# Editing a minibinder against beta-phosphoglucomutase

The target is an archaeal beta-phosphoglucomutase.

Target sequence: MYEDIAVIFDMDGVLADTGPIHFESWKKMATQDAGVEFTREFFEKTFGQQTIPITKKLLGSKVSEHRIKNLADLKEEYYREMVADELEPLPGVIDLIINLKKKKFKLAVGSSGPRKNVELLLNSLHIQNHFDIVIAAEDIEKGKPAPDVFLHVANSINIPPKNCLVIEDAPVGIEAAKRAGMKTIALTTTHNKEELKEADLIIENLTEVNVQKILKILKK

Starting binder sequence: QRTLSELIRELRRLIRKARRVRSHIRAYKKFPIPGDEEWEKELREYKEEYRKVLREIEEAIEKIRKQ

Modelled complex:
């Protein structure tokens, strides 16, 4: 069995495609609470930035900082409500996690997201109990592309980085894993293959992954 | 009381939940550990949750029929 190998999952774009839920939560706040239009074009140009800066861009400079914060908080509340109602796992996620659990791999989540969002997503997908450790934004000093999140996982489960595989969908996450000395599988959920070219394997979804591919990437 | 659209949204949510729970049941059966008490316990728990969600779906359908 493979108790000396870790598979570390990013959350957004890896366990579930949260981008559409983010879009709908922004659209709801913008139209219902702020009385402004929210377009696909605006979303595409701003997605990936932090919530407060996006809210400022949406509403303009004449809106108080207090109202900006309140509307940003409201958008995140809508996001969490929608995750609870609408979330679906990405293809192959459940099968891979259960197969790896059967084979006694160590399983972890390494996310840049707030712990509240991470825990909600894992509970909504009924997978929270399958992970040996869950690392969220509050657990680390420096976010991706710094390696902190992935090194924190490796240290906590006592597995050397060379025996860790990171599954990611973003260039900053791939860079973080490489800086941590770890192998990577990249999913094309939000970024194209060219943007992800530094990954050790690039695939569309996790139905393309099995134990044999993981062992091959790790040279076991 | 709740509108028809709210009742239909709740039914859709329950159907999605049922699919997620069923996916776990299928995965446990696809990757079995025969004789492992914890594995068998976890599978039983998912089966119980699935039955519970199916009952909730039946109740939601009945509420819609009453509209």
């Amino acid at each position: 069995m493979y108790e000396d190998i870790a598979v570390i999952f990013d959350m957004d774009g890896v366990l579930a495609d949260t981008g559409p839920i983010h879009f709908e939560s922004w659209k709801k706040m913008a139209t219902q609470d702020a009385g402004v239009e929210f377009t696909r074009e605006f979303f595409e140009k701003t997605f990936g930035q932090q919530t407060i800066p996006i809210t400022k861009k949406l509403l303009g400079s004449k809106v108080s900082e207090h109202r900006i914060k309140n509307l940003a908080d409201l958008k995140e509340e809508y996001y969490r409500e929608m995750v609870a109602d609408e979330l679906e796992p990405l293809p192959g996620v459940i099968d891979l996690i259960i197969n790896l659990k059967k084979k006694k791999f160590k399983l972890a989540v390494g996310s840049s997201g707030p712990r509240k969002n991470v825990e909600l997503l894992l509970n909504s997908l009924h997978i929270q109990n399958h992970f040996d450790i869950v690392i969220a934004a509050e657990d680390i000093e420096k976010g991706k592309p710094a390696p902190d999140v992935f090194l924190h996982v490796a240290n906590s489960i006592n597995i050397p980085p060379k025996n860790c595989l990171v599954i990611e969908d973003a260039p900053v996450g791939i860079e973080a894993a490489k800086r941590a000395g770890m192998k990577t599988i990249a999913l094309t959920t939000t970024h194209n293959k060219e943007e992800l070219k530094e990954a050790d394997l690039i695939i569309e979804n996790l139905t393309e992954v099995n134990v044999q591919k993981i062992l091959k990437i790790l040279k076991k | 009381q709740r509108t028809l659209s709210e009742l239909i949204r709740e039914l859709r949510r329950l159907i999605r939940k049922a699919r997620r729970v069923r996916s776990h049941i299928r995965a446990y059966k696809k990757f079995p550990i025969p004789g492992d008490e914890e594995w068998e316990k976890e599978l039983r728990e998912y089966k119980e949750e699935y039955r519970k969600v199916l009952r909730e779906i039946e109740e939601a359908i009945e509420k819609i029929r009453k509209q």

All structures and binding outcomes here are computer predictions, not measurements.

## 1. A27S/F31L

Binder A27, in helix 1, rests against target I98, while F31, in the binder's loop, touches target D95, I98 and N99. Predicted binding is greatly reduced, and the mutant cannot be placed reliably on the target. A polar serine or a smaller loop residue may cover I98 poorly, but the two effects cannot be separated. The starting design remains the parent sequence.

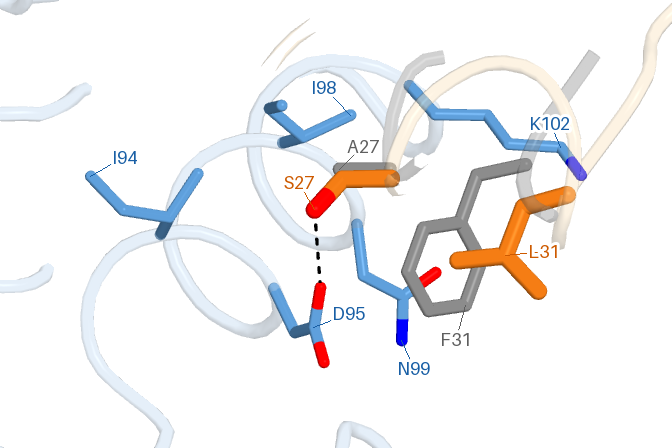
A27S/F31L near target D95, I98 and N99, with old side chains in gray, new ones in orange and target residues in blue. Throughout, dashed lines are the polar contacts of just the one model drawn; a bond that most other predictions lack is treated as absent in the text.

## 2. H24V

In helix 1, binder H24 touches target I94 and H126 and hydrogen-bonds to the target backbone at L125 and H126. Predicted binding is essentially unchanged, and the edit is not kept. Valine retains only the I94 contact, and binder R13 and R16 lose their packing against target D85 and E88, respectively. The histidine's hydrogen bonds seem dispensable, perhaps because a nonpolar side chain is easier to bury.

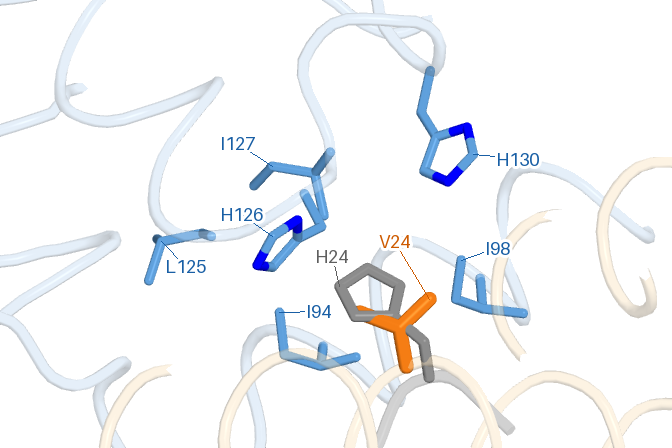
H24V near target I94, L125 and H126.

## 3. W39R

Binder W39, in helix 2, lies against target I98, K101 and K102. With arginine, predicted binding is sharply reduced, and the parent sequence stands. No credible bound arrangement emerges, probably because the edit removes a broad aromatic surface and puts positive charge beside two lysines.

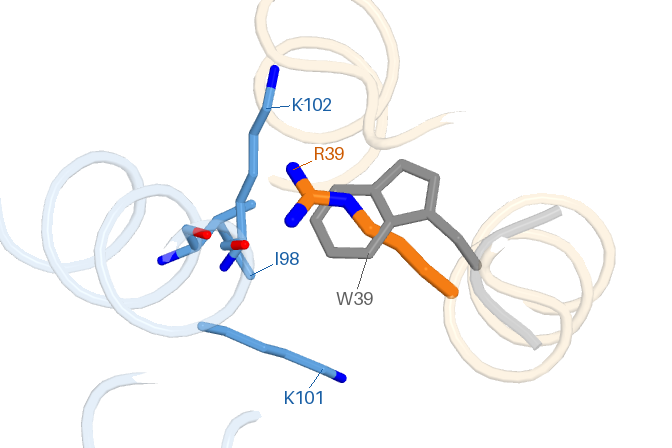
W39R, overlaid on the parent's pose, with target I98, K101 and K102.

## 4. E42Q

Binder E42, also in helix 2, forms a salt bridge with target K101. The edit greatly reduces predicted binding and is discarded. The mutant's position on the target is uncertain. Glutamine is about the size of glutamate but neutral, which points to the lost charge as the cause.

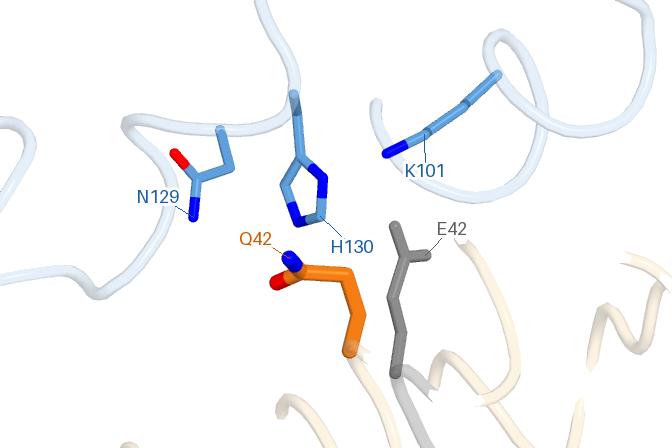
E42Q near target K101, N129 and H130.

## 5. A27Q

The methyl group of binder A27 meets target I98. Predicted binding is strongly reduced by glutamine, so alanine stays. There is no dependable complex to inspect, but a longer, polar side chain plausibly lacks room where helix 1 approaches the target.

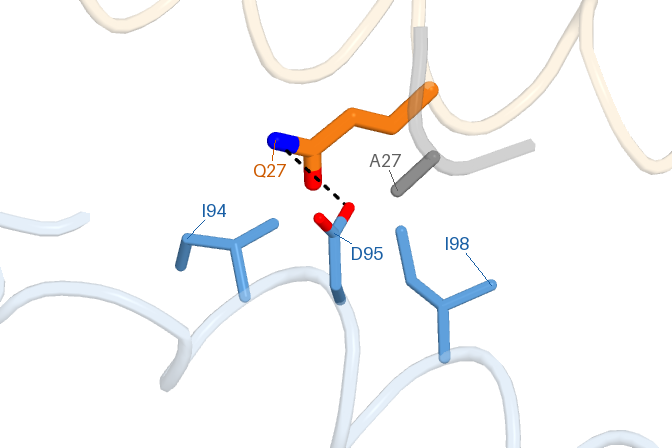
A27Q near target I94, D95 and I98.

## 6. E42F

An aromatic ring replaces binder E42, the charged partner of target K101. This mutant is rejected, with predicted binding greatly reduced and no well-defined docking position. Like glutamine, phenylalanine cannot form the salt bridge, and hydrophobic bulk appears to be no substitute.

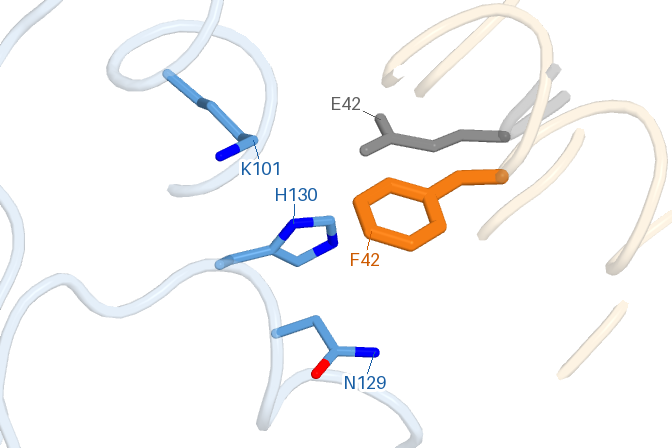
E42F near target K101, N129 and H130.

## 7. K17V/Y46Q

Binder K17, in helix 1, only grazes target H126. Binder Y46, in helix 2, hydrogen-bonds to that residue's backbone and to target H130. Predicted binding is reduced, and neither edit is kept. The mutant has no reliable placement. Glutamine may be too short to reach the tyrosine's partners, though K17V could also contribute.

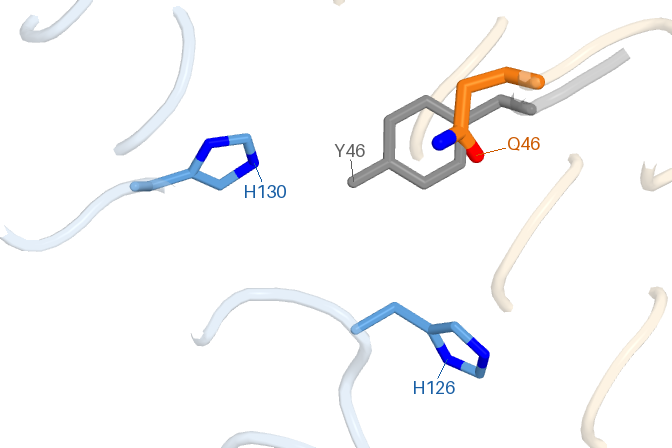
Y46Q near target H126 and H130.

## 8. H24L

Leucine replaces binder H24, which touches target I94 and H126 and hydrogen-bonds to the backbone of target L125 and H126. Predicted binding is improved, and this mutant becomes the parent sequence. L24 gives up the hydrogen bonds but packs against target I94, H126 and now I98. Leucine reaches farther than valine, which may let it fill this largely hydrophobic patch more completely.

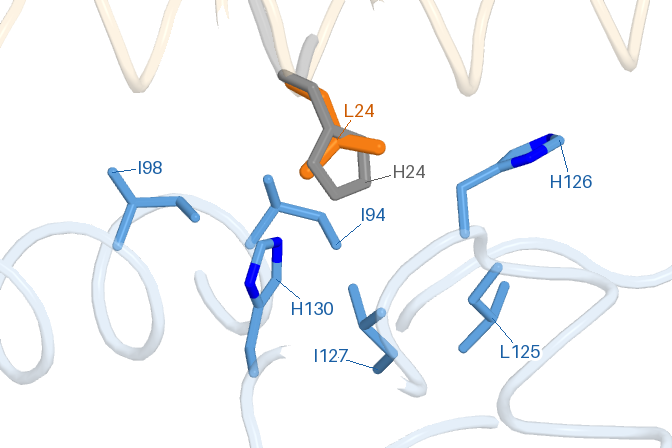
H24L near target I94, I98 and H126.

## 9. W39V/E42D

Both edits shorten side chains in binder helix 2, where W39 covers target I98, K101 and K102, and E42 pairs with target K101. Predicted binding is heavily reduced, so both are dropped. The modelled complex is too uncertain to show contacts. Valine probably covers too little surface, and aspartate may hold its charge too far from the lysine, but neither edit is tested alone.

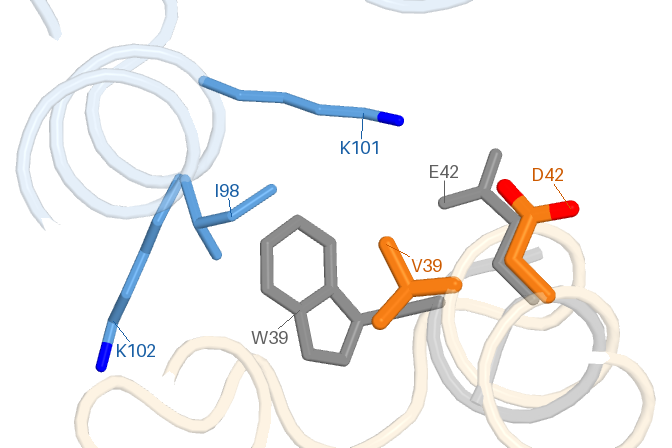
W39V/E42D, overlaid on the parent's pose, with target I98, K101 and K102.

## 10. R20K

From helix 1, binder R20 hydrogen-bonds to the target backbone at L87 and S124 and touches target P89. Lysine reduces predicted binding, and arginine is retained. K20 still bonds to both backbone sites but lies against target E88 and H126 instead of P89. Arginine's flat, branched tip may bridge these sites with better geometry than a single amino group.

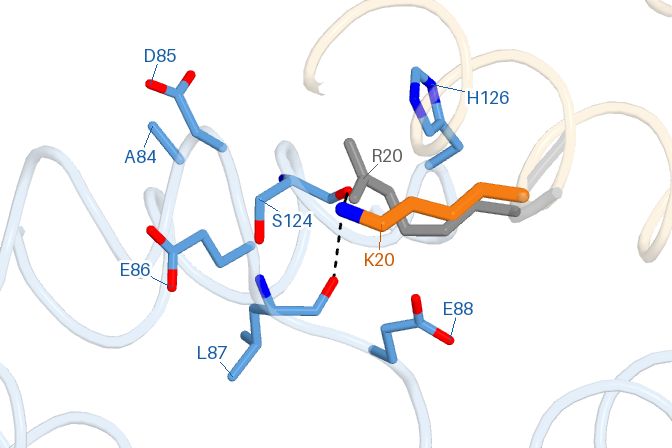
R20K near target L87, E88, S124 and H126.

## 11. V21M/E42Q

Binder V21, in helix 1, touches target H126, while binder E42 makes the salt bridge to target K101. Predicted binding is greatly reduced, with no trustworthy bound structure, and the parent sequence stands. E42Q alone causes a similar loss in mutant 4, so this result says little about methionine at position 21.

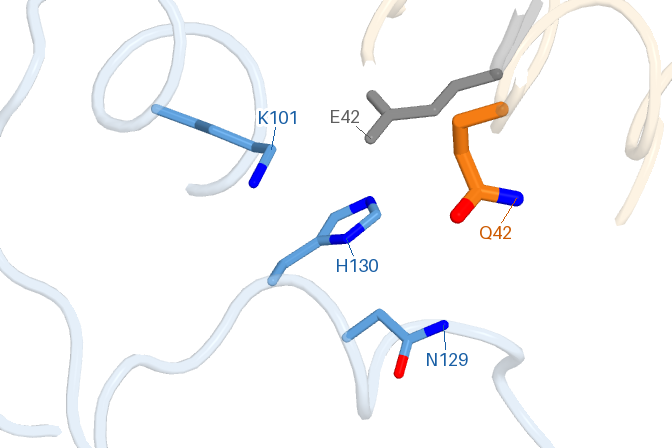
E42Q beside target K101, N129 and H130.

## 12. Y28K

Binder Y28, in helix 1, leans on target I98 and H130 and hydrogen-bonds to target K101. The edit leaves predicted binding sharply reduced and is set aside. How the mutant would sit is unclear. Lysine likely sacrifices the ring's packing while repelling target K101.

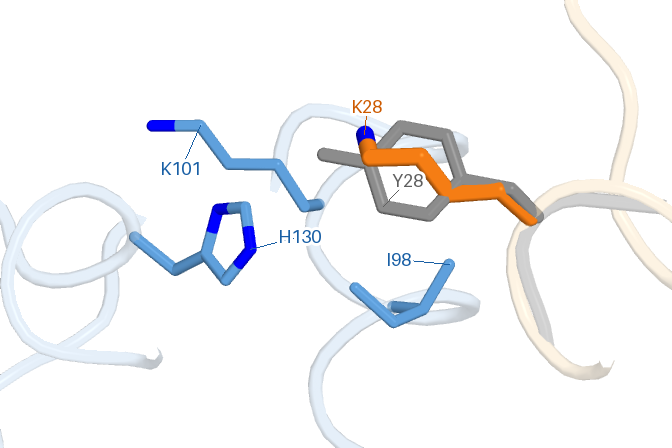
Y28K near target I98, K101 and H130.

## 13. I33L/A60T

Binder I33, in the loop, contacts target K102, whereas binder A60, in helix 2, has no consistent contact with the target. Predicted binding is improved, and both edits join H24L in the parent sequence. L33 only brushes K102, T60 still has no regular partner, and binder K17 now packs against target H126. These contacts do not clearly explain the gain, and neither edit can be credited alone.

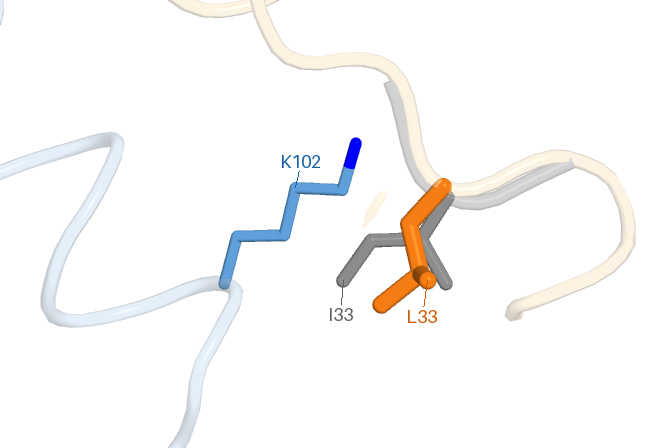
I33L near target K102.

## 14. R16M/Y46E

In helix 1, binder R16 hydrogen-bonds to the backbone of target D85 and touches target E86. Binder Y46 bonds to the backbone of target H126 and both bonds to and packs against target H130. Predicted binding is strongly reduced, and neither edit carries forward. No convincing complex forms in the model. Methionine lacks arginine's hydrogen-bond donors and glutamate lacks tyrosine's ring and hydroxyl, so either could be responsible.

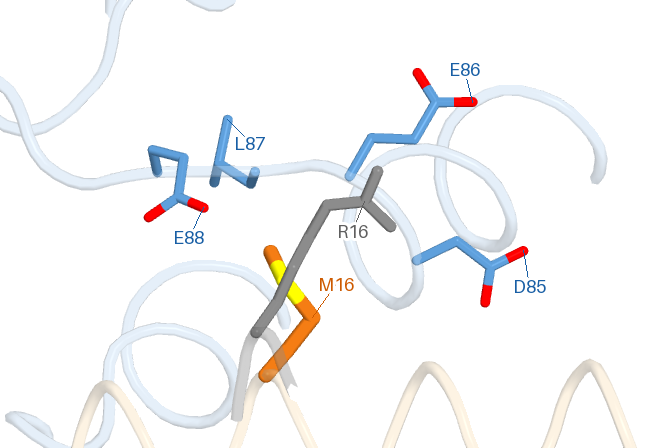
R16M near target D85, E86 and E88.

## 15. R9Y

Binder R9, early in helix 1, forms a salt bridge with target D85. With tyrosine, predicted binding is reduced, so the parent sequence keeps arginine. Y9 makes no lasting target contact, and binder R20 loses its packing against target P89 and S124. The charge pair may help hold this end of the helix against the target's acidic loop.

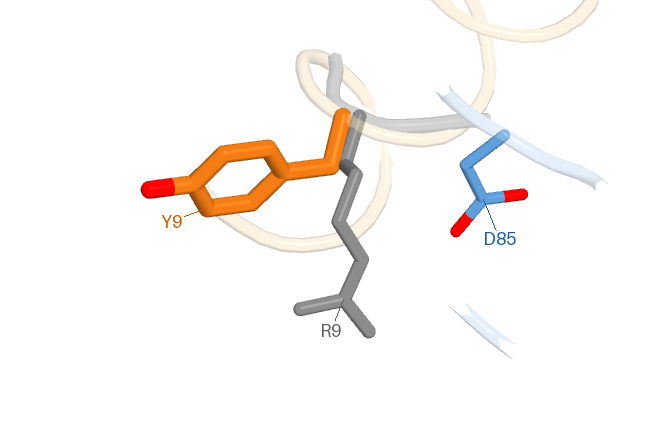
R9Y near target D85.

## 16. S23A

Binder S23, in helix 1, makes only glancing contact with target I94. Predicted binding is greatly improved, and the edit enters the parent sequence. A23 touches I94 just as lightly, so contacts do not account for the gain. Alanine favors helices more than serine does, and removing a hydroxyl beside a hydrophobic residue may also help.

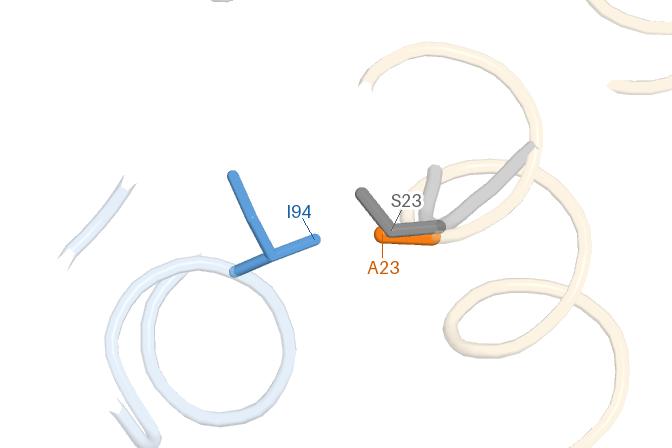
S23A near target I94.

## The resulting design

The best design is S23A/H24L/I33L/A60T, with predicted binding greatly improved over the start.

Final sequence: QRTLSELIRELRRLIRKARRVRALIRAYKKFPLPGDEEWEKELREYKEEYRKVLREIEETIEKIRKQ

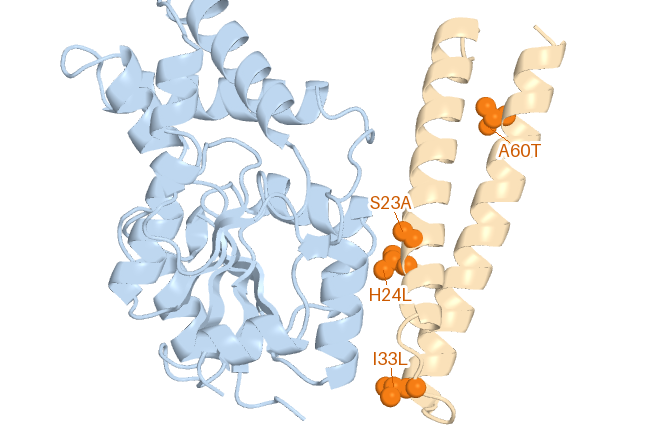
The final complex, with the target in pale blue, the binder in pale orange and side chains that differ from the start as orange spheres.

## What this target wants from a binder

The predictions favor nonpolar cover over target I94 and I98: leucine at binder position 24, a small alanine at 27, and alanine rather than serine at the neighboring position 23. Around target I98, K101 and K102, they favor the binder's aromatic Y28 and W39, with the negative charge of E42 facing K101.

Along the target's loops, they favor arginine at binder position 9 for target D85, and at 20 for the backbone of target L87 and S124. Binder R16, F31 and Y46 also make contacts and look worth keeping, though they are changed only in paired edits. The benefit of L33 and T60 is likewise seen only as a pair.

The predictions disfavor a long polar side chain at binder position 27, positive charge in place of the rings at 28 or 39, and a neutral residue at 42. Even conservative edits such as E42Q and R20K reduce predicted binding, so both charge and shape appear to matter.